Sequence changes in a nanobody against Sm D2

The target is small nuclear ribonucleoprotein Sm D2: MSLLNKPKSEMTPEELQKREEEEFNTGPLSVLTQSVKNNTQVLINCRNNKKLLGRVKAFDRHCNMVLENVKEMWTEVPKSGKGKKKSKPVNKDRYISKMFLCGDSVIVVLRNPLIAGK

The starting nanobody, numbered sequentially along its chain: QVQLQESGGGLVQPGGSLRLSCAASGSTSSIDLMGWYRQVPGKERELVATIISDGSTYFADSARGRFTISRGNAKNTVYLQMNNLKPEDTAVYYCWSANYSSLPQKTWGQGTQVTVSS

Modelled complex:
């Protein structure tokens, strides 16, 4: 509901705005709402076995989102060639200043565990 | 107001290529994101690719490696280059745009048909 910027069709813009605000503030998407409002990080587990730690710039009800200052994290098992040697998983990461994340890729969104307060 | 007009669809053989264009007009300075969805009759729309104003891009798994997206900011035009097309790429392709504050409220084009016949 971006009715404030473009009251296009009709319908009680005030009522639609209030309803959307309530859903985003109290519903399952409230973690994303708090990230936008407070500039706090979220941790996102994705279906490609990567985790994203970043701030939510914008999102929609389908969990499509724009993330900023993202640390993308995953693990790899190196191919050492000879199969007799054990290979330890290696943690990898990279920084992405801004990215779009499709909601279909999202398994779960968590508040950043380092700021889960006391 | 933003208006979007797609072009470049058509009939192509498997393995072929097409380039879709989406021209934005109107209040284009407010566009933060543009992208493409596609829809096969009887199925839900599927996000294909997105480009953010800073040049960051996203591709669905079905498109990654075969499609590229680019933006001519001076023309407010987005291009989707589709290579190695397959019959399952047959769909109506819709251009869309949004700004960060109104991501839930996307502006859509009319769609352009892409048909990949075997």

All structures and outcomes here are computed, and none has been checked by experiment.

1. L33Y, in CDR1, is far inferior to the starting design by the score. The binder's Leu33 rests against target Val66 and Phe100, and with tyrosine the model finds no reliable binding position. A longer, rigid ring with a polar tip may fit poorly against this nonpolar patch.

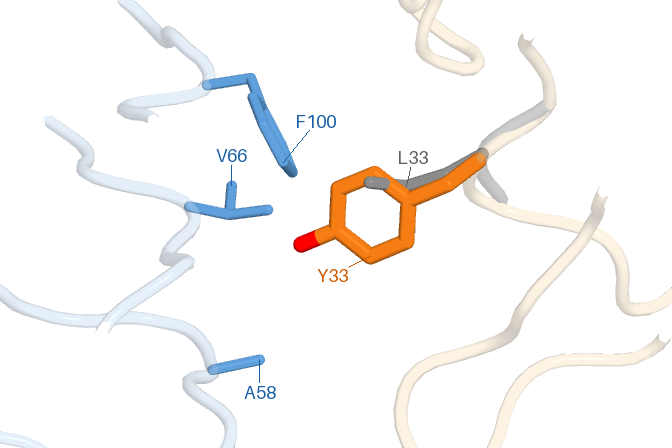
L33Y overlaid on the earlier pose near target Ala58, Val66 and Phe100, with the old side chain gray, the new one orange and target residues blue. Throughout, dashed lines are the polar contacts of just the one model drawn; a bond that most other predictions lack is treated as absent in the text.

2. D54Y, in CDR2, has a strongly negative predicted effect. The binder's Asp54 only grazes target Lys98, yet the variant has no dependable pose. So light a contact does not explain the result, although removing a negative charge near a lysine could contribute.

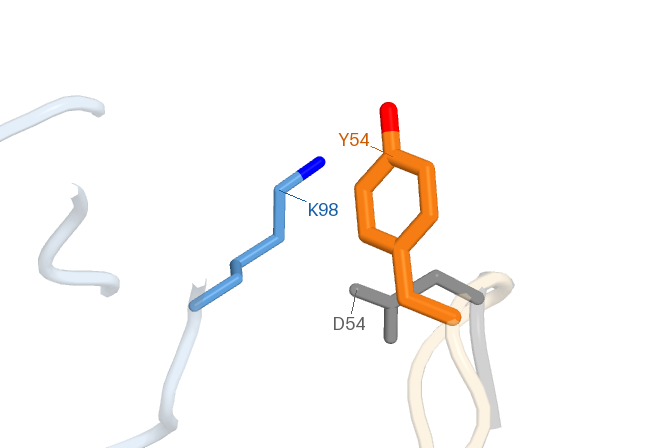
D54Y overlaid on the earlier pose beside target Lys98.

3. L33P+Y58H makes the nanobody much less likely to bind, by the model. Its Leu33 lies against target Val66 and Phe100, and its Tyr58, in CDR2, against Phe100 and Cys102. No convincing complex emerges after the changes. Proline constrains the backbone and histidine offers a smaller, more polar ring, so either could be responsible.

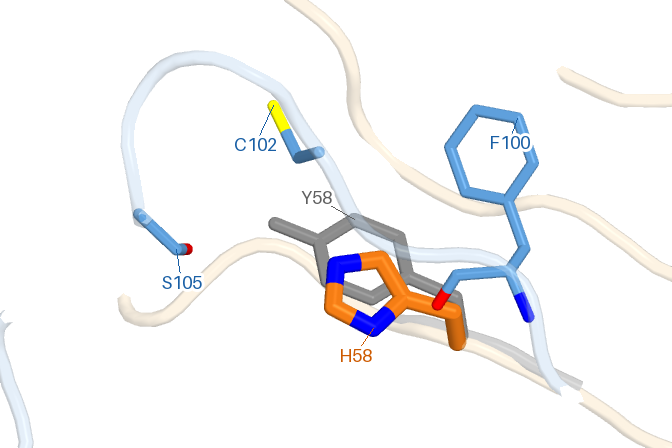
Y58H overlaid on the earlier pose near target Phe100, Cys102 and Ser105.

4. Y58W is superior by the score and becomes the current lead. The binder's Trp58 touches target Phe100 and Cys102, just as tyrosine did. With the partners unchanged, a plausible explanation is that the broader indole ring covers these nonpolar side chains more fully.

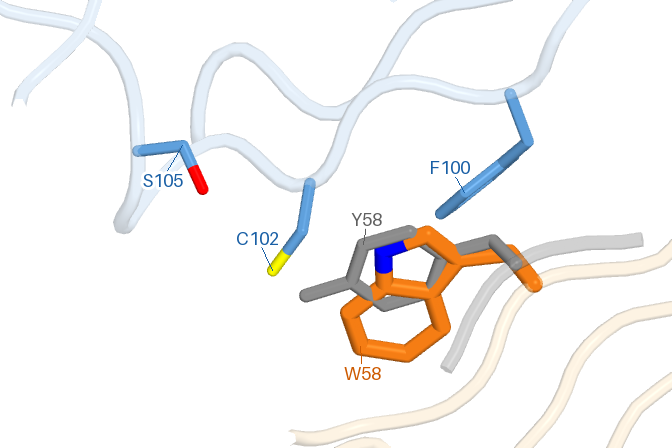
Y58W with target Phe100, Cys102 and Ser105.

5. For I52F+Q105S the predicted effect is positive, and both changes are carried forward. In CDR2, Phe52 keeps isoleucine's contacts with target Val66, Lys98, Met99 and Phe100, while CDR3 position 105 makes no lasting contact as either residue. The pose shifts, however. The binder's Asp54 forms a salt bridge with target Lys98, and its Trp58 moves from target Phe100 to Ile96 and Met99. Its Leu47 and Thr50 also leave Phe100. The aromatic ring may encourage this arrangement, but this variant alone cannot separate the changes.

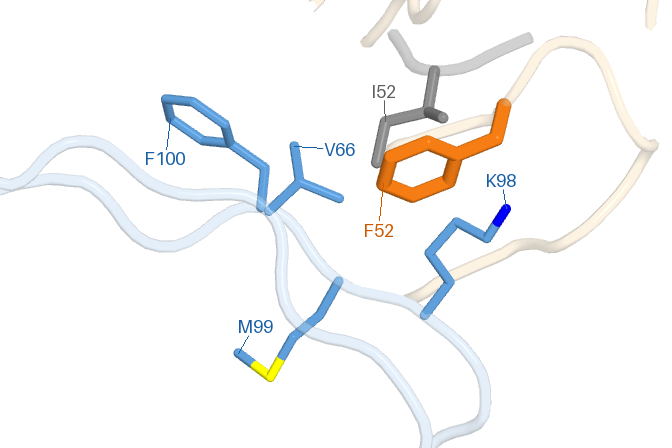
I52F with target Val66, Lys98, Met99 and Phe100.

6. By the score, F52H+L103N is greatly inferior to the current lead. The binder's Phe52 sits on target Val66 and Lys98 to Phe100, while Leu103 in CDR3 nestles among target Ala58, Phe59, Asp60, Asn64, Met65 and Phe100. The variant cannot be placed with confidence. Both changes put polar groups on largely nonpolar surfaces, where shedding water is probably costly, and their separate effects are unknown.

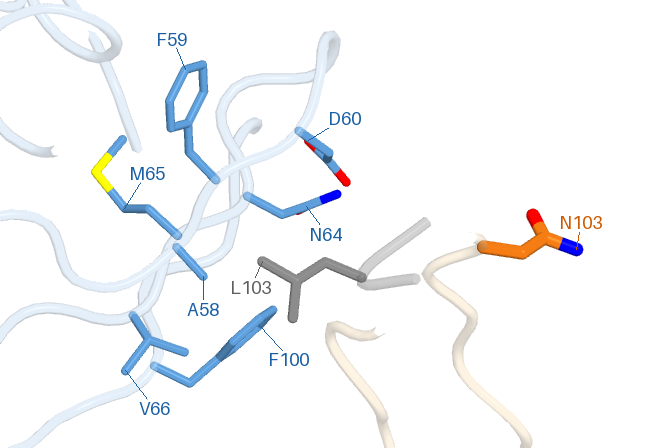
L103N overlaid on the earlier pose near target Ala58, Phe59, Asp60, Asn64, Met65, Val66 and Phe100.

7. With T57A+Y100G, the model finds the nanobody far less likely to bind. Thr57 in CDR2 merely brushes target Lys98, whereas Tyr100 in CDR3 lies across target Lys57, Ala58 and Val66. No reliable pose remains. Glycine removes that whole ring and makes the loop more flexible, so it is the likelier cause, though alanine may share in the loss.

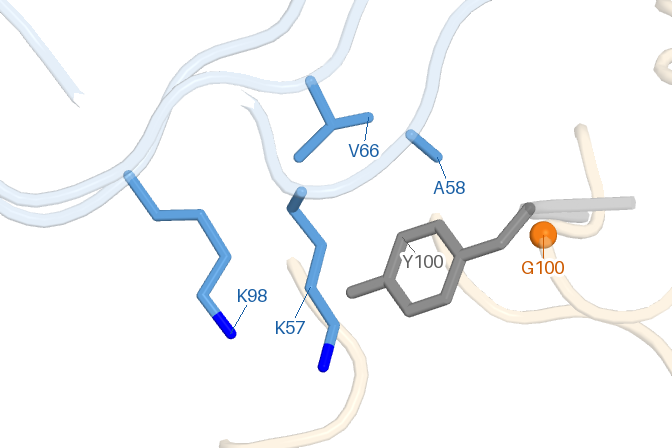
Y100G overlaid on the earlier pose near target Lys57, Ala58, Val66 and Lys98.

8. The predicted effect of S30G+F52L is negative. CDR1 position 30 has no persistent target contact before or after. The binder's Leu52 still reaches target Val66, Lys98 and Met99, but misses Phe100. The pose shifts: binder Leu47, Thr50 and Trp58 return to target Phe100, Trp58 leaves target Ile96 and Met99, and the salt bridge from binder Asp54 breaks. Leucine may be too small to support the lead's arrangement, although the glycine could also matter.

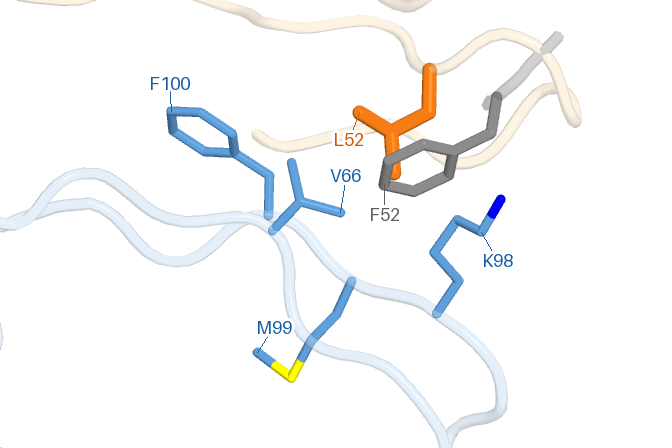
F52L with target Val66, Lys98, Met99 and Phe100.

9. P104E, in CDR3, is more likely to bind, by the model, and takes over as the current lead. Proline simply rested against target Asp60 and His62. Glutamate forms a salt bridge with target Arg61, a hydrogen bond and close contact with His62, and a backbone hydrogen bond with Asp60. Nearby, binder Leu103 gains contact with target Val66, and binder Lys106 with target Phe100. These gains appear to outweigh the repulsion expected from placing an acid close to Asp60.

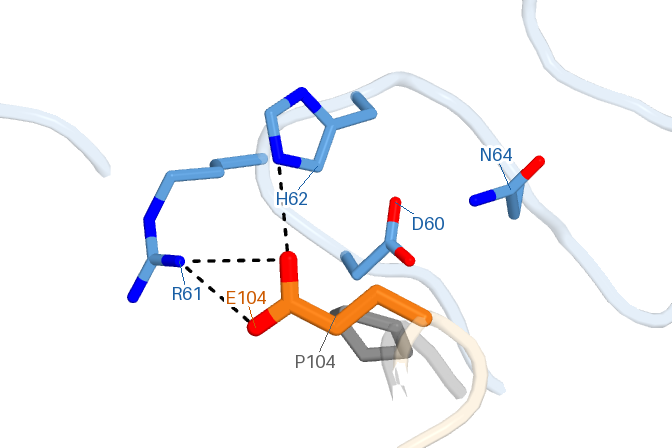
P104E with target Asp60, Arg61, His62 and Asn64.

10. F52M+E104N proves far inferior by the score. The binder's Met52 keeps target Val66, Lys98 and Met99 but loses Phe100. Its Asn104 hydrogen-bonds to target Glu20 and the Arg61 backbone and touches Phe24, Asp60 and Arg61, but gives up the salt bridge and the bond to His62. The pose shifts, drawing binder Leu47, Thr50 and Trp58 onto target Phe100 and taking Trp58 off Ile96 and Met99. A salt bridge between binder framework Asp61 and target Lys50 also disappears. The new contacts apparently cannot compensate for losing the ring, the charge or both.

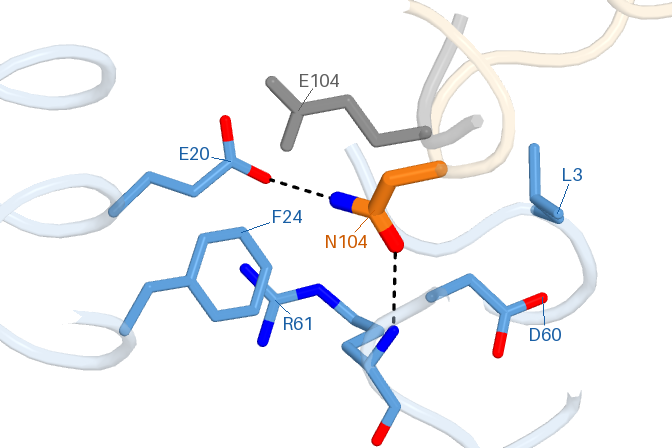
E104N, with the old binder overlaid on the new pose, near target Glu20, Phe24, Asp60 and Arg61.

11. F52I has a negative predicted effect. Isoleucine touches the same target residues as phenylalanine, Val66, Lys98, Met99 and Phe100, but the pose changes. Binder Thr50 and Trp58 settle on target Phe100, and binder Ser56 hydrogen-bonds to the target's Lys98 backbone. Meanwhile Trp58 leaves target Ile96 and Met99, and binder Asp54 loses its salt bridge. This single reversal suggests that Phe52 contributed to the gain in variant 5 by positioning its neighbors.

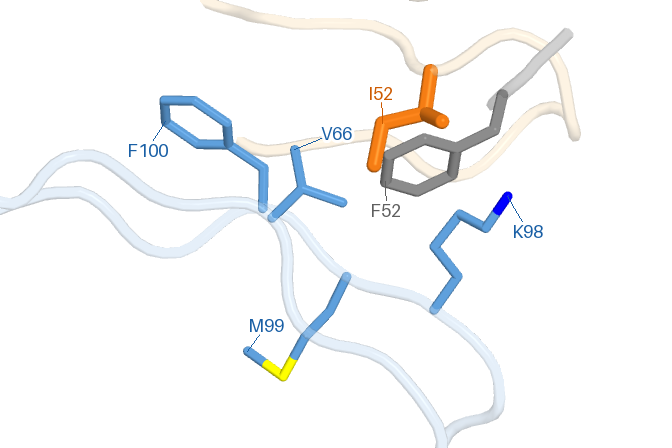
F52I with target Val66, Lys98, Met99 and Phe100.

12. F52Y+Y100N is less likely to bind than the current lead, by the model. The binder's Tyr52 hydrogen-bonds to the backbone of target Met99 and Phe100 and still lies against Lys98 and Met99, but no longer packs against Val66 or Phe100. Its Asn100 keeps only target Ala58, losing Lys57 and Val66, and its Glu104 loses the hydrogen bond to target His62. The new polar bonds seem a poor trade for the lost packing, though neither change is isolated.

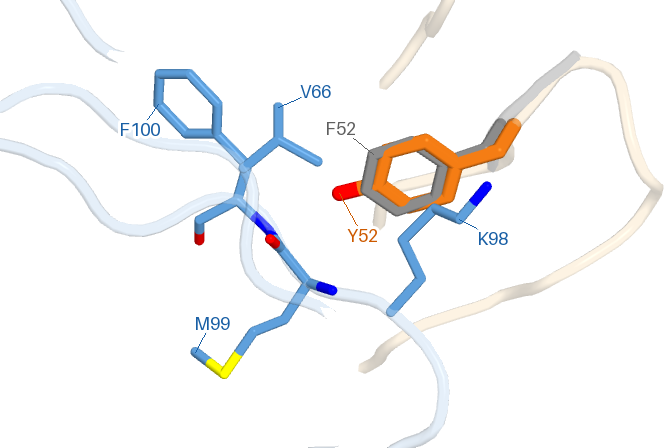
F52Y with target Val66, Lys98, Met99 and Phe100.

13. For D54T, the predicted effect is strongly negative. The binder's Asp54 pairs with target Lys98 in the current lead, and with threonine the model settles on no trustworthy pose. A neutral hydroxyl cannot reproduce a salt bridge, and the branched side chain might also disturb the loop.

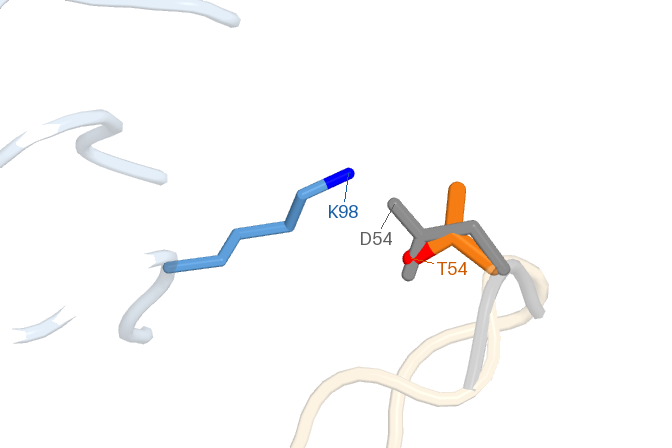
D54T overlaid on the earlier pose beside target Lys98.

14. D54Q is markedly inferior by the score. Glutamine hardly reaches target Lys98, and the binder shifts, with its Leu47, Thr50 and Trp58 on target Phe100. Trp58 loses target Ile96 and Met99, and binder Asp61 loses its salt bridge to target Lys50. Tyrosine, threonine and glutamine differ in shape but are all neutral, which points to the charge. Yet tyrosine fared badly before the bridge existed, so aspartate may also help shape CDR2.

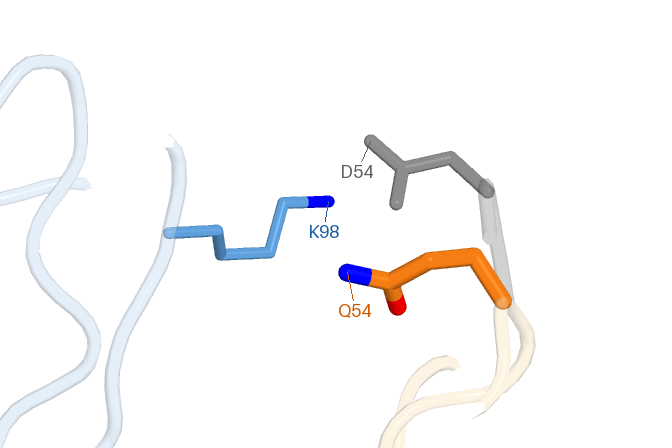
D54Q beside target Lys98.

15. W58L leaves the nanobody much less likely to bind, by the model. The binder's Trp58 covers target Ile96 and Met99, and the leucine variant yields no convincing complex. Hydrophobicity alone seems insufficient here. Together with tryptophan's advantage over tyrosine, this suggests a need for a broad, flat ring.

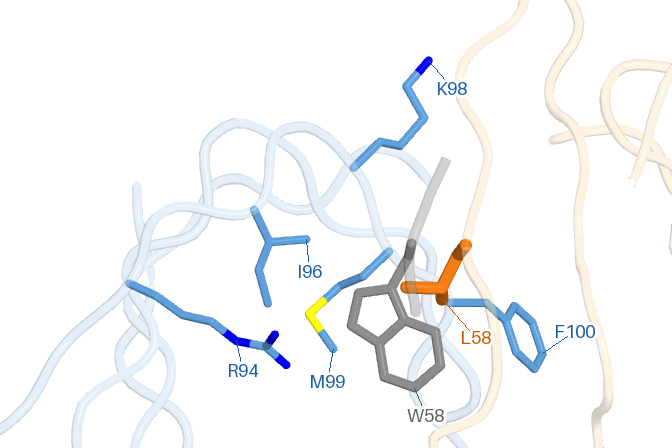
W58L overlaid on the earlier pose near target Arg94, Ile96, Lys98, Met99 and Phe100.

16. The predicted effect of T57I is essentially neutral, and the current lead keeps its threonine. Either binder residue only skims target Lys98. The added nonpolar surface probably finds little to cover at this edge of the interface.

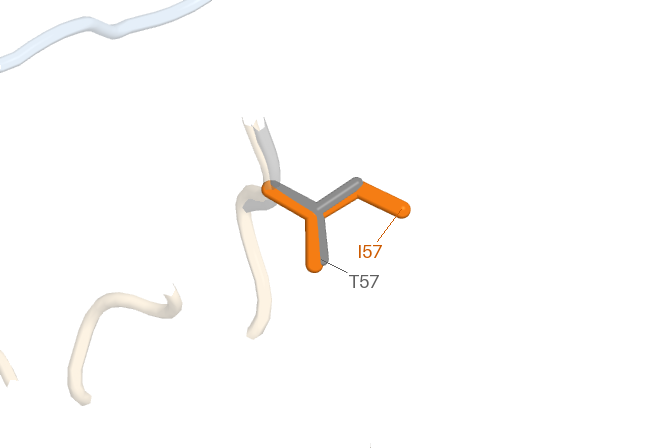
T57I, with no target residue close enough to be drawn.

The best design combines I52F+Y58W+P104E+Q105S. It is far superior to the start by the score, and its predicted interface is of moderate confidence.

Its sequence is: QVQLQESGGGLVQPGGSLRLSCAASGSTSSIDLMGWYRQVPGKERELVATIFSDGSTWFADSARGRFTISRGNAKNTVYLQMNNLKPEDTAVYYCWSANYSSLESKTWGQGTQVTVSS

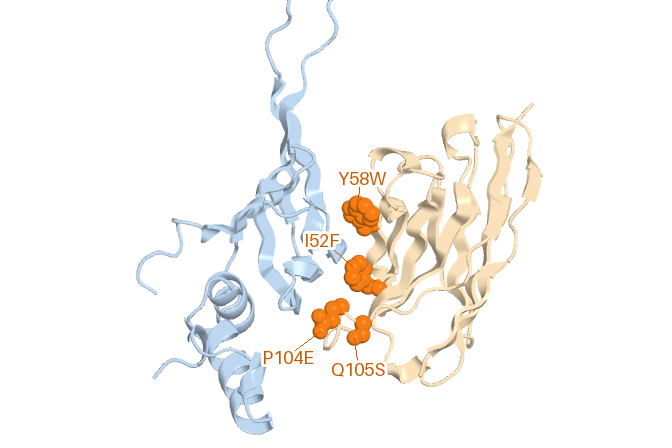
The final complex, with the target pale blue, the binder pale orange and the side chains that differ from the start shown as orange spheres.

Against Sm D2, the predictions favor nonpolar packing on the target's strands, flanked by matching charges. On the binder, they favor phenylalanine at 52 against target Val66 and Lys98 to Phe100, and tryptophan at 58 over target Ile96 and Met99. They also support keeping Leu33 beside target Phe100. Binder Tyr100 and Leu103 cover the area around target Ala58 and Val66 and look worth retaining, although they were altered only alongside other changes.

The preferred charges are acidic: binder Asp54 facing target Lys98, and binder Glu104 facing target Arg61 and His62. Framework Asp61 adds modelled salt bridges to target Lys50 and Arg94, though it was never varied. Binder position 57 tolerates isoleucine without benefit, and Ser105 has no demonstrated role of its own.

The predictions argue against tyrosine at binder position 33, a neutral residue at 54, and aliphatic replacements for the rings at 52 and 58. Less directly, they discourage removing the acid at 104 or trading the packing at 52, 100 and 103 for polar contacts.